# Designing an antibody Fv against a Clostridium DUF1450 protein

A surface crowded with carboxylates poses a chemical problem: these groups are well hydrated, and a binder that covers them must repay the loss of water. The site studied here, on a DUF1450 domain-containing protein from Clostridium, mixes glutamate and aspartate with nonpolar side chains across helices, strands and loops. All structures and binding effects described below are computed, and none is measured.

Target sequence: MKISFCKHNDGIGEVVEAVRNEYPECTVTLNKCIGACDKCGNTLIARINGELVEAEDCEILLDIIGEYMELE

Starting Fv: VH: EVQLVQSGAEVKEPGSSVKVSCKASGGRTRIRAISWVRQAPGQGLEWMGVIDLRSGTTNYAQKFQGRVTITADESTTTVYMELSSLRSDDTALYYCARNLLLKFSPGRNINLFGPWGQGTLVTVSS VL: AIRMTQSPSSLSASVGDRVTITCRASQSISSYLNWYQQKPGKAPKVLIYGASTLRSGVPSRFSGSGSGTDFTLTISRLQPEDFATYYCQQDYSYPFSFGGGTKVEIK

Predicted structure:
Amino acid sequence: MKISFCKHNDGIGEVVEAVRNEYPECTVTLNKCIGACDKCGNTLIARINGELVEAEDCEILLDIIGEYMELE
Amino acid sequence: EVQLVQSGAEVKEPGSSVKVSCKASGGRTRIRAISWVRQAPGQGLEWMGVIDLRSGTTNYAQKFQGRVTITADESTTTVYMELSSLRSDDTALYYCARNLLLKFSPGRNINLFGPWGQGTLVTVSS
Amino acid sequence: AIRMTQSPSSLSASVGDRVTITCRASQSISSYLNWYQQKPGKAPKVLIYGASTLRSGVPSRFSGSGSGTDFTLTISRLQPEDFATYYCQQDYSYPFSFGGGTKVEIK
Repeated sequence: MKISFCKHNDGIGEVVEAVRNEYPECTVTLNKCIGACDKCGNTLIARINGELVEAEDCEILLDIIGEYMELE
Repeated sequence: EVQLVQSGAEVKEPGSSVKVSCKASGGRTRIRAISWVRQAPGQGLEWMGVIDLRSGTTNYAQKFQGRVTITADESTTTVYMELSSLRSDDTALYYCARNLLLKFSPGRNINLFGPWGQGTLVTVSS
Repeated sequence: AIRMTQSPSSLSASVGDRVTITCRASQSISSYLNWYQQKPGKAPKVLIYGASTLRSGVPSRFSGSGSGTDFTLTISRLQPEDFATYYCQQDYSYPFSFGGGTKVEIK
């Protein structure tokens, strides 16, 4: 599973570490733009295997990643 | 894999209430939401409601609105479904199910049920 | 609430038969339709989500099609383990709802 984050999300470094700790099997990248820069200041945004997701916080994002892994 | 273990079968009088528990155990799967689905003997599946475990927000089928309450105890990872004002047509097998919930932007959602608890038979005497 | 109508309510078939089950929604639900299999005494199990996407581990003899209001589950070559009851379920909007089920029995 490939997960891409926007570098401009506030506190993204802590989010990346949380994801790597809980889901070490995932490939995590930080990009300047993931095609949703208008949302970057308001919510936590990511692409999971190319699919755009939005989360209010890191815990919700970790839930989303876990749900996506169950689907695959 | 996470398992959902439900409380045992119950026999209830008309007009009373029943509270069924659903405890998550085993596995490392995060659970975002739990739905309750019932099945009357020889009948189909009927969705009753859902709880979002992060927000505590619930959504109930209109048929059960005012009679059903779904709650969660995060300290014990247990969800409860309480159905009040029982009548004979409430006799059914009551399931809890993990409600897989994926919301993609823009506007694509996936909701799937599973794994399921073993079911709790509630018999309302006539 | 979105009403889901399944047909037929039951059918008899032989091993190797092609089986087709239909589900109709009372309003458009796009492709927000899931298919479940339930065997006696067991909880349901998801087969197909998003109208046509096969769940991991489900045999390729199962397929789903349709969008809008009309949906089909097909079993191309019925196997002994496929005798069960099948349910469609919409996840388009709350309240979620199931079809009435289709019991597939051995002939």

Numbering is sequential along each chain. Binder residues are marked VH or VL, and unmarked residues belong to the target. Each candidate derives from the running best, initially the starting Fv.

## Candidate 1: CDR-H1

After VH Arg30Asn, predicted binding deteriorates sharply. The arginine forms salt bridges with Glu22, Glu59 and Asp63 and rests against Leu62, whereas the variant cannot be placed reliably. A short, neutral amide presumably lacks the reach and charge to serve this acidic cluster.

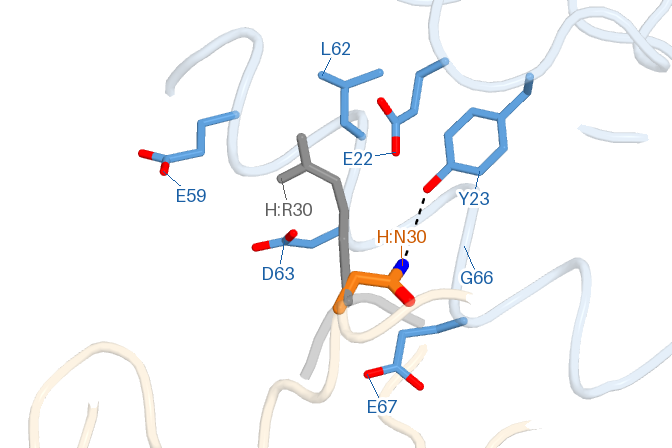
VH Arg30Asn near Glu22, Glu59, Leu62 and Asp63, with the old side chain gray, the new one orange and target residues blue. Each close-up shows one of several predicted models, with close polar atoms joined by dashes; some don't hold up in repeat predictions, and the text doesn't count them.

## Candidate 2: CDR-H3 and CDR-L2

The expected affinity of the VH Arg108Lys/VL Arg55Ser variant sinks below the running best. Originally, VH Arg108 pairs with Glu51, and VL Arg55 hydrogen-bonds to the backbone of Glu70 and Leu71. Lysine keeps the charge, while serine gives up both charge and length. No dependable complex emerges, and either replacement could be responsible.

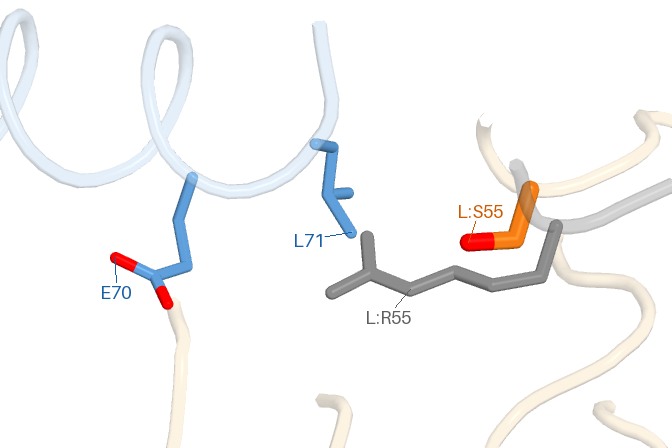
VL Arg55Ser beside Glu70 and Leu71.

## Candidate 3: CDR-H3

Once VH Phe104Arg is made, the modelled interaction is preserved at about its previous strength. The ring's packing on Val53 and Tyr68 disappears, but arginine stays against Glu51 and adds a salt bridge to it. The exchanges plausibly cancel, and the starting Fv is retained.

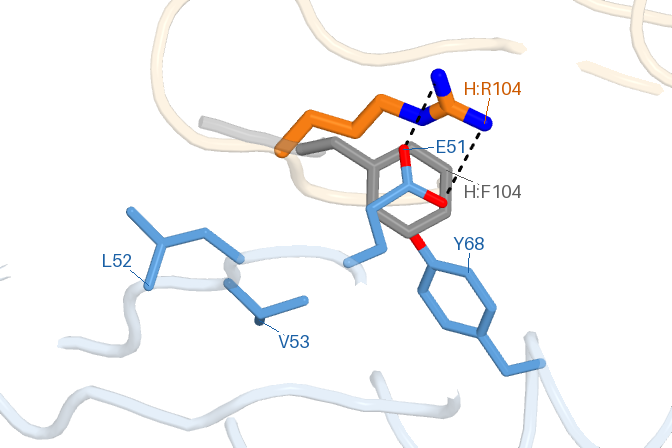
VH Phe104Arg with Glu51, Val53 and Tyr68.

## Candidate 4: CDR-H1

VH Arg32Pro is annotated as affinity-neutral in the prediction. The arginine only grazes Ile60, Asp63 and Glu67, so there appears to be little to lose in this setting. Proline packs against Glu67, while VH Arg30 loses its bridge to Glu22. The replacement is not adopted.

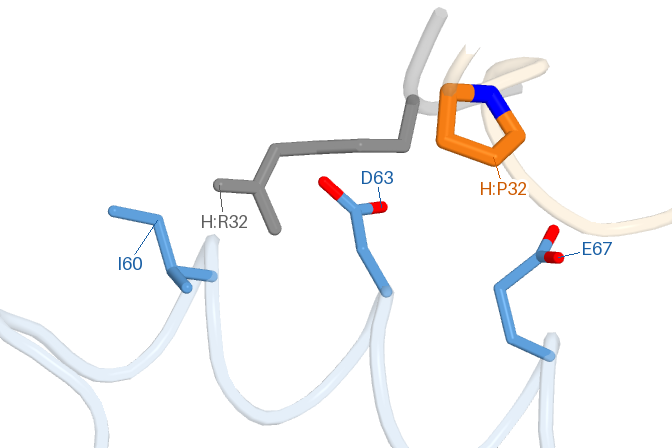
VH Arg32Pro facing Ile60, Asp63 and Glu67.

## Candidate 5: CDR-H3

VH Ser105Thr/Gly114Ala is evaluated computationally, and the call is favorable. Threonine keeps serine's backbone pairing with the strand residue Leu52 and its hydrogen bond to Glu54, and now packs on Lys39. VH Ala114 just brushes Glu70. Elsewhere, VH Arg32 takes over the Glu67 salt bridge from VH Arg98. Threonine suits strand geometry, and alanine may stiffen the loop, but their contributions are not separated. This becomes the running best.

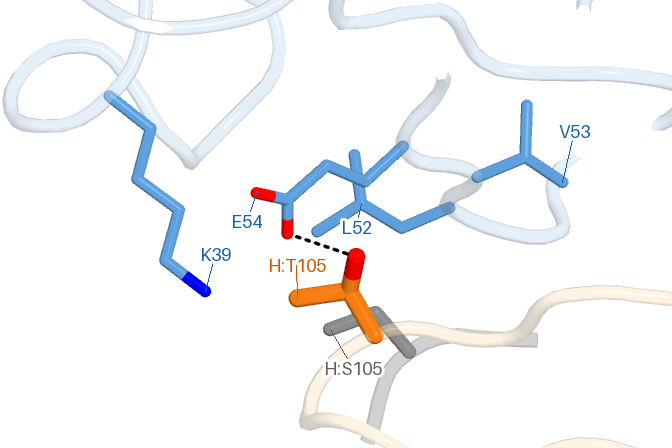
VH Ser105Thr against Lys39, Leu52, Val53 and Glu54.

## Candidate 6: CDR-H1 and CDR-H3

Following VH Arg32Leu/Leu102Asp, computed binding deteriorates. VH Leu32 still touches Asp63 but cannot ion-pair with Glu67. VH Asp102 largely abandons the packing that leucine made on Glu67, Tyr68 and Leu71, and the pose shifts. A carboxylate seems ill suited to a nonpolar patch bordered by acid, although the lost bridge may also contribute.

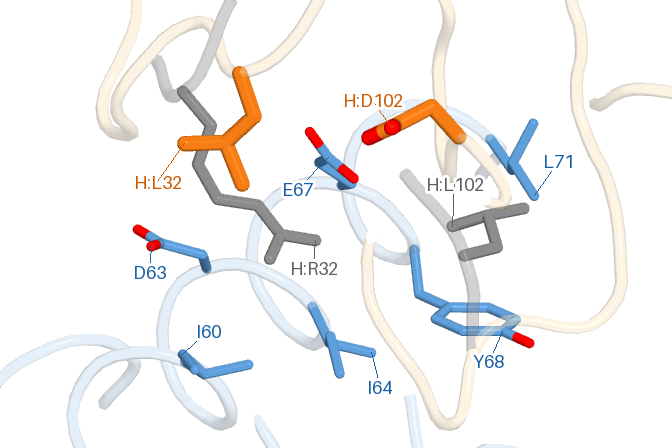
VH Arg32Leu/Leu102Asp with Asp63, Glu67, Tyr68 and Leu71.

## Candidate 7: CDR-H1

The VH Arg32Ala variant's predicted affinity falls far below the running best. Alanine loses the packing on Asp63 and the bridge to Glu67, which it scarcely reaches. Proline was tolerated before the arginine had these contacts, suggesting that the position's value depends on context. The contacts do not explain why this candidate suffers a larger loss than the preceding double replacement.

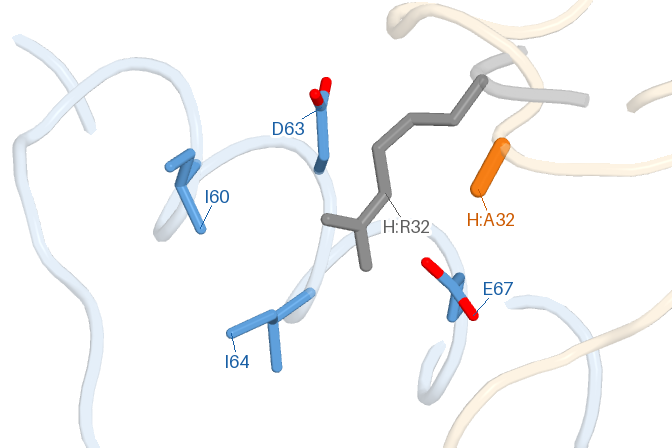
VH Arg32Ala near Asp63 and Glu67.

## Candidate 8: CDR-H3

With VH Leu100Ala in place, the modelled interaction is severely undermined. Leucine lies against Glu67, Glu70 and Leu71 on the target's last helix, and without it no convincing binding mode is found. A methyl group probably leaves this space unfilled: even glutamates offer methylene groups for nonpolar packing.

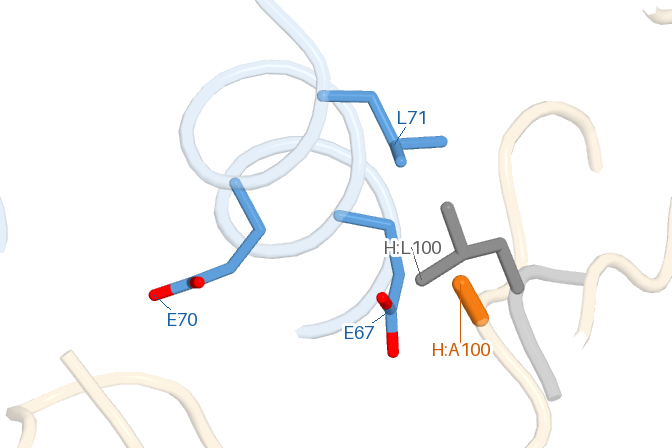
VH Leu100Ala against Glu67, Glu70 and Leu71.

## Candidate 9: CDR-H2, CDR-H3, VL framework and CDR-L2

The computed annotation for VH Arg54Thr/Leu102Phe/VL Tyr49Ala/Arg55Thr is strongly affinity-reducing. VH Arg54 is by now peripheral, but the other replaced residues all contact Leu71. The variant's placement is uncertain. Shortening the VL side chains while enlarging the VH one may spoil their joint fit around that leucine.

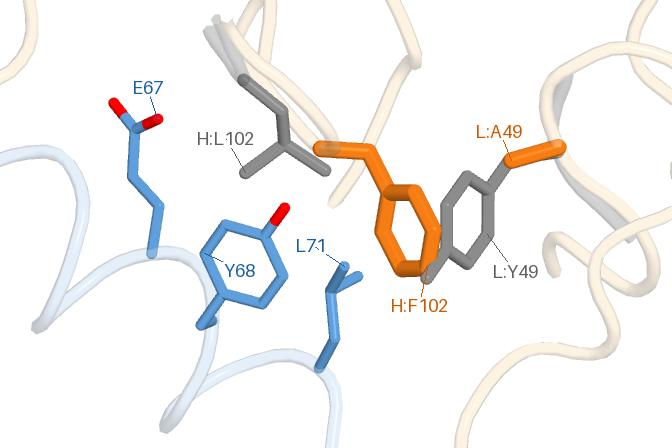
VH Leu102Phe/VL Tyr49Ala around Glu67, Tyr68 and Leu71.

## Candidate 10: CDR-H3

For VH Thr105Ala/Leu112Asn, the predicted effect on binding is highly unfavorable. The threonine engages Lys39, Leu52 and Glu54, while VH Leu112 packs on Leu71. Both replacements reduce nonpolar surface, possibly weakening separate anchors at once, but no reliable complex is available to confirm this.

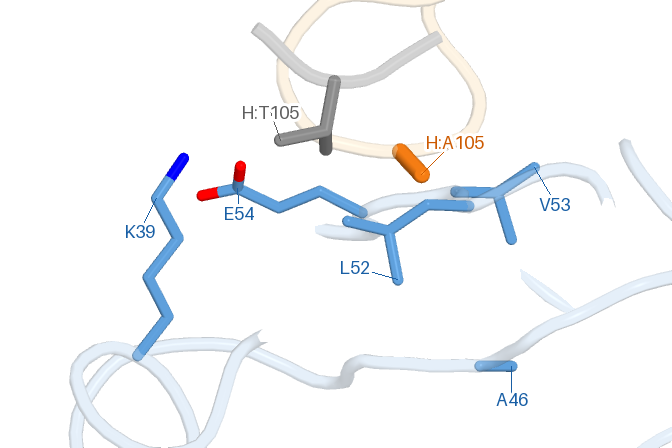
VH Thr105Ala near Lys39, Leu52 and Glu54, with the variant laid onto the earlier design's pose.

## Candidate 11: CDR-H3 and CDR-L2

After VH Leu100Met/Leu101Phe/Phe104Met/VL Ser56Arg, predicted binding deteriorates greatly. In the running best, VH Leu100 packs on the helix, the VH Leu101 backbone bonds to Glu67, VH Phe104 lies on Glu51 and Tyr68, and VL Ser56 touches Glu72. The variant has no well-defined pose. Preserving hydrophobicity and adding positive charge do not suffice here, perhaps because shape also matters.

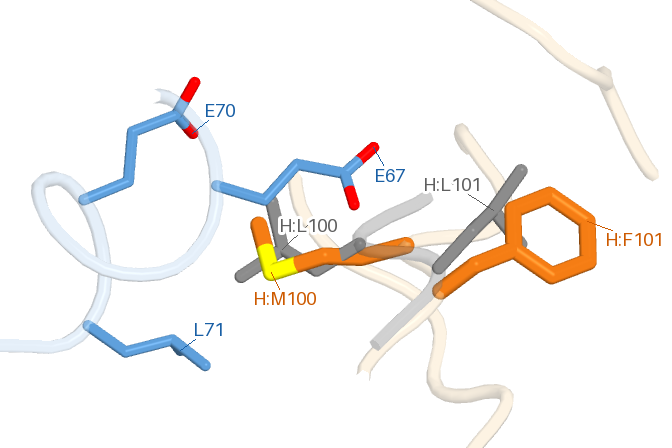
VH Leu100Met/Leu101Phe beside Glu67, Glu70 and Leu71.

## Candidate 12: CDR-H3

The VH Thr105Val variant's expected affinity rises above the running best. Swapping hydroxyl for methyl sacrifices the hydrogen bond to Glu54, yet keeps the backbone pairing with Leu52 and extends packing from Lys39 and Leu52 to Val53 and Glu54. A compact, branched nonpolar group thus appears more valuable here than the polar bond. The Glu70 salt bridge also passes from VH Arg98 to VL Arg55. Valine is carried forward.

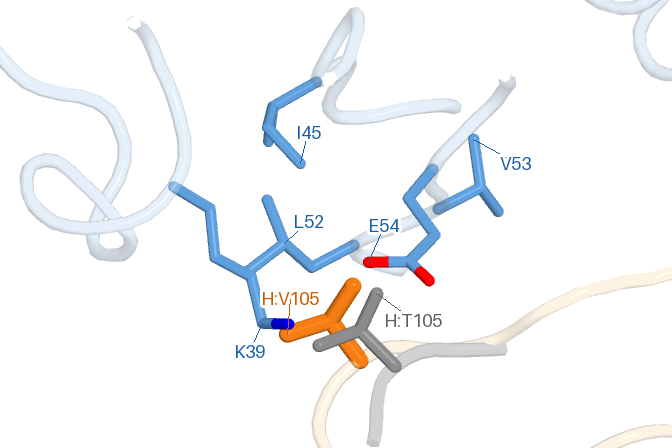
VH Thr105Val with Lys39, Leu52, Val53 and Glu54.

## Candidate 13: CDR-H1, CDR-H3 and CDR-L2

Once VH Arg28Leu/Arg30His/Val105Lys/VL Arg55Asn is made, the computed interaction is badly undermined. VH Leu28 gives up the bridge to Glu25. VH His30 hydrogen-bonds to Glu22 but makes none of arginine's salt bridges. VH Lys105 loses steady contact with the strand, and VL Asn55 no longer bonds to Glu70 or Leu71. The damage is probably shared across these sites.

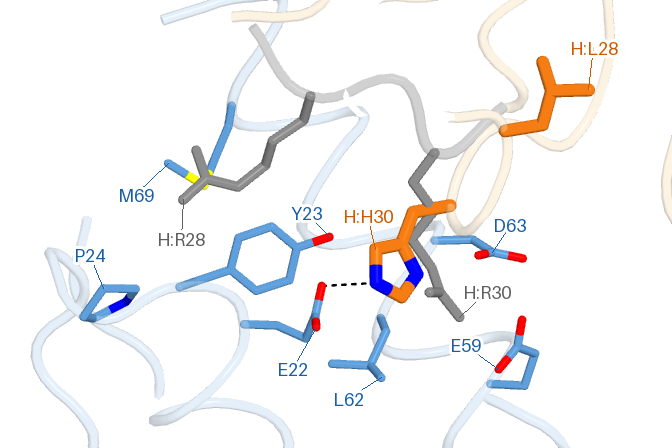
VH Arg28Leu/Arg30His near Glu22, Tyr23, Glu59, Leu62 and Asp63.

## Candidate 14: CDR-H1, CDR-H3 and VL framework

The prediction marks VH Arg30Glu/Arg98Phe/Arg108Lys/VL Tyr49Phe as strongly affinity-reducing. VH Arg98 had packed on Glu67, VH Arg108 had skimmed Glu51, and VL Tyr49 had covered Leu71. No trustworthy pose results. Repulsion between VH Glu30 and the cluster of Glu22, Glu59 and Asp63 is a likely contributor, given that asparagine alone was already costly there.

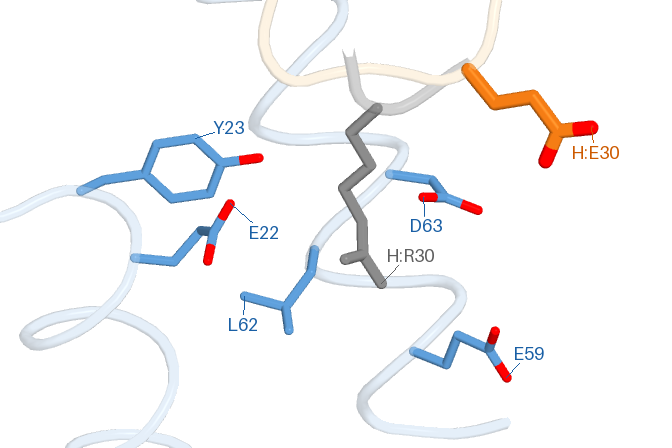
VH Arg30Glu facing Glu22, Glu59 and Asp63.

## Candidate 15: CDR-H3

VH Leu101Asp/Lys103Gln/Phe104Arg/Pro106Tyr receives a favorable call for predicted binding. VH Asp101 keeps the backbone hydrogen bond to Glu67, which may explain why an acid is tolerated. VH Gln103 forfeits lysine's bridge to Glu56 but packs on Val53 and Ile64, with hydrogen bonds to Glu54 and Tyr68. VH Arg104 retains only the packing on Glu51, and VH Tyr106 reaches Leu52, where proline made no lasting contact.

Broader coverage of strand and helix may outweigh the lost contacts, including the VH Arg30 bridge to Glu22. No single replacement can be credited, and the whole set enters the running best.

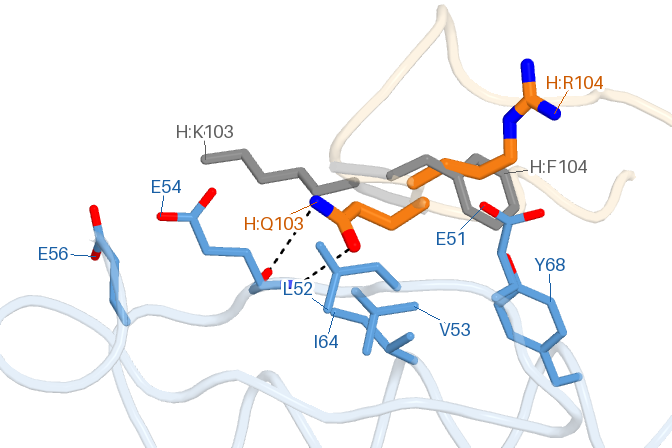
VH Lys103Gln/Phe104Arg among Glu51, Val53, Glu54, Glu56, Ile64 and Tyr68.

## Candidate 16: CDR-H3, VL framework and CDR-L2

With VH Leu100Pro/Leu102Ser/VL Tyr49Phe/Ser56Val, modelled binding deteriorates steeply. The VH leucines had covered Glu67, Tyr68, Glu70 and Leu71, with the VL residues on Leu71 and Glu72. The variant cannot be positioned with confidence. Lost helix packing is a plausible cause, and proline may also distort the loop.

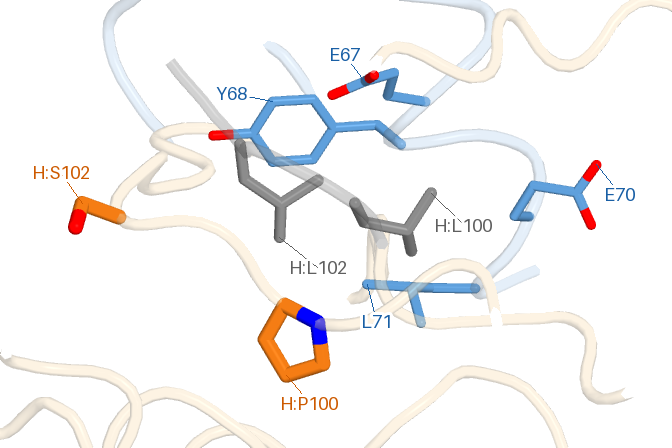
VH Leu100Pro/Leu102Ser near Glu67, Tyr68, Glu70 and Leu71, with the variant superposed on the earlier design's pose.

## Candidate 17: CDR-H1, CDR-H3 and CDR-L2

The computed affinity of the VH Arg32Asn/Asp101Lys/Leu102Tyr/VL Arg55Val variant sinks far below the running best. VH Asn32 gains a hydrogen bond to Glu67, VH Lys101 keeps the backbone bond, and VH Tyr102 touches the same residues as leucine. VL Val55 still packs on Leu71 but cannot bond to the backbone of Glu70 and Leu71. That loss may matter, though the contacts hardly account for so large a decline.

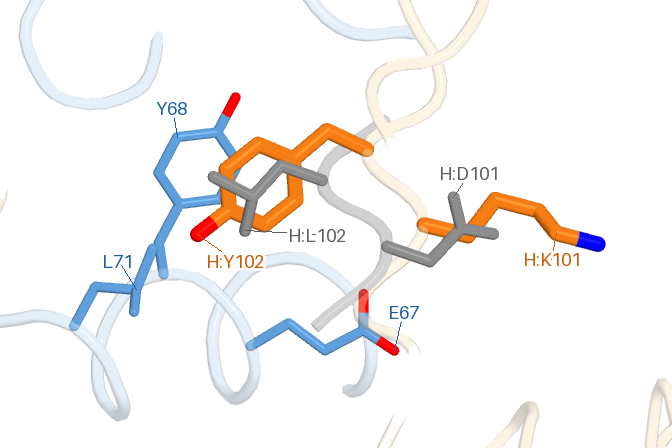
VH Asp101Lys/Leu102Tyr against Glu67, Tyr68 and Leu71.

## Candidate 18: CDR-H3

Once VH Val105Ala/Ala114Leu is made, the predicted interaction is greatly weakened. VH Ala105 keeps its backbone pairing but no longer packs on Glu54. VH Leu114 presses on Glu70 and Leu71, which alanine only brushed, while VH Val2 and VH Pro115 lose contact with Glu70. Underfilling at the strand and crowding at the helix are both possible explanations.

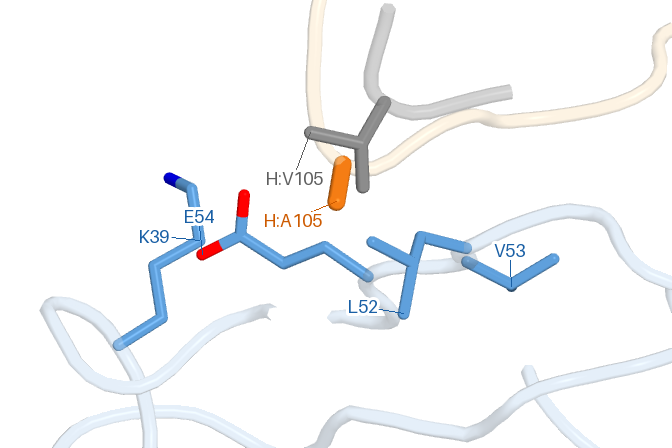
VH Val105Ala with Lys39, Leu52, Val53 and Glu54.

## The resulting design

The best design overall is candidate 15, which carries VH Leu101Asp/Lys103Gln/Phe104Arg/Ser105Val/Pro106Tyr/Gly114Ala. It is predicted to bind far better than the starting Fv, through a confidently modelled interface.

Final Fv: VH: EVQLVQSGAEVKEPGSSVKVSCKASGGRTRIRAISWVRQAPGQGLEWMGVIDLRSGTTNYAQKFQGRVTITADESTTTVYMELSSLRSDDTALYYCARNLDLQRVYGRNINLFAPWGQGTLVTVSS VL: AIRMTQSPSSLSASVGDRVTITCRASQSISSYLNWYQQKPGKAPKVLIYGASTLRSGVPSRFSGSGSGTDFTLTISRLQPEDFATYYCQQDYSYPFSFGGGTKVEIK

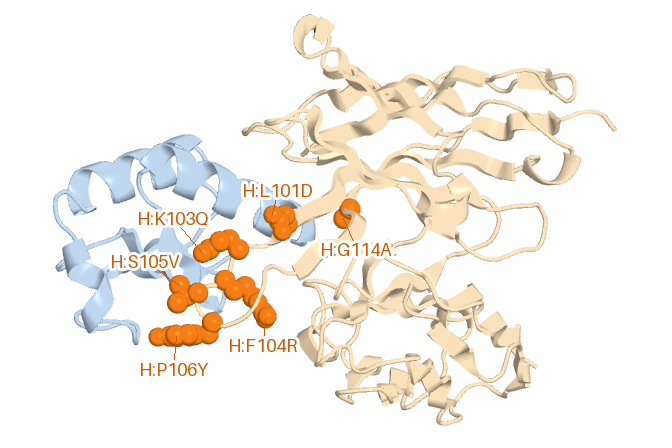
The final complex, with the target pale blue, the binder pale orange and side chains that differ from the start as orange spheres.

## What the predictions favor

On the last helix, the predictions favor nonpolar packing around Leu71 and its neighbors. Leucine at VH 100 has direct support. VH Leu102, VH Leu112, VL Tyr49 and the backbone-bonding VL Arg55 also appear worth keeping, although they were changed only in combinations.

Along the strand, they favor backbone pairing with Leu52 and a small, branched nonpolar side chain at VH 105, with valine preferred to threonine. Glutamine at VH 103 and tyrosine at VH 106 extend the packing as part of a jointly favorable set. VH 104 accepts phenylalanine or arginine.

Positive charge is favored where it meets a carboxylate, most clearly with arginine at VH 30, and at VH 32 when that arginine engages Glu67. The changes to avoid are neutralizing or reversing VH 30, shrinking the nonpolar anchors, and assuming that any added cation will suit this acidic target.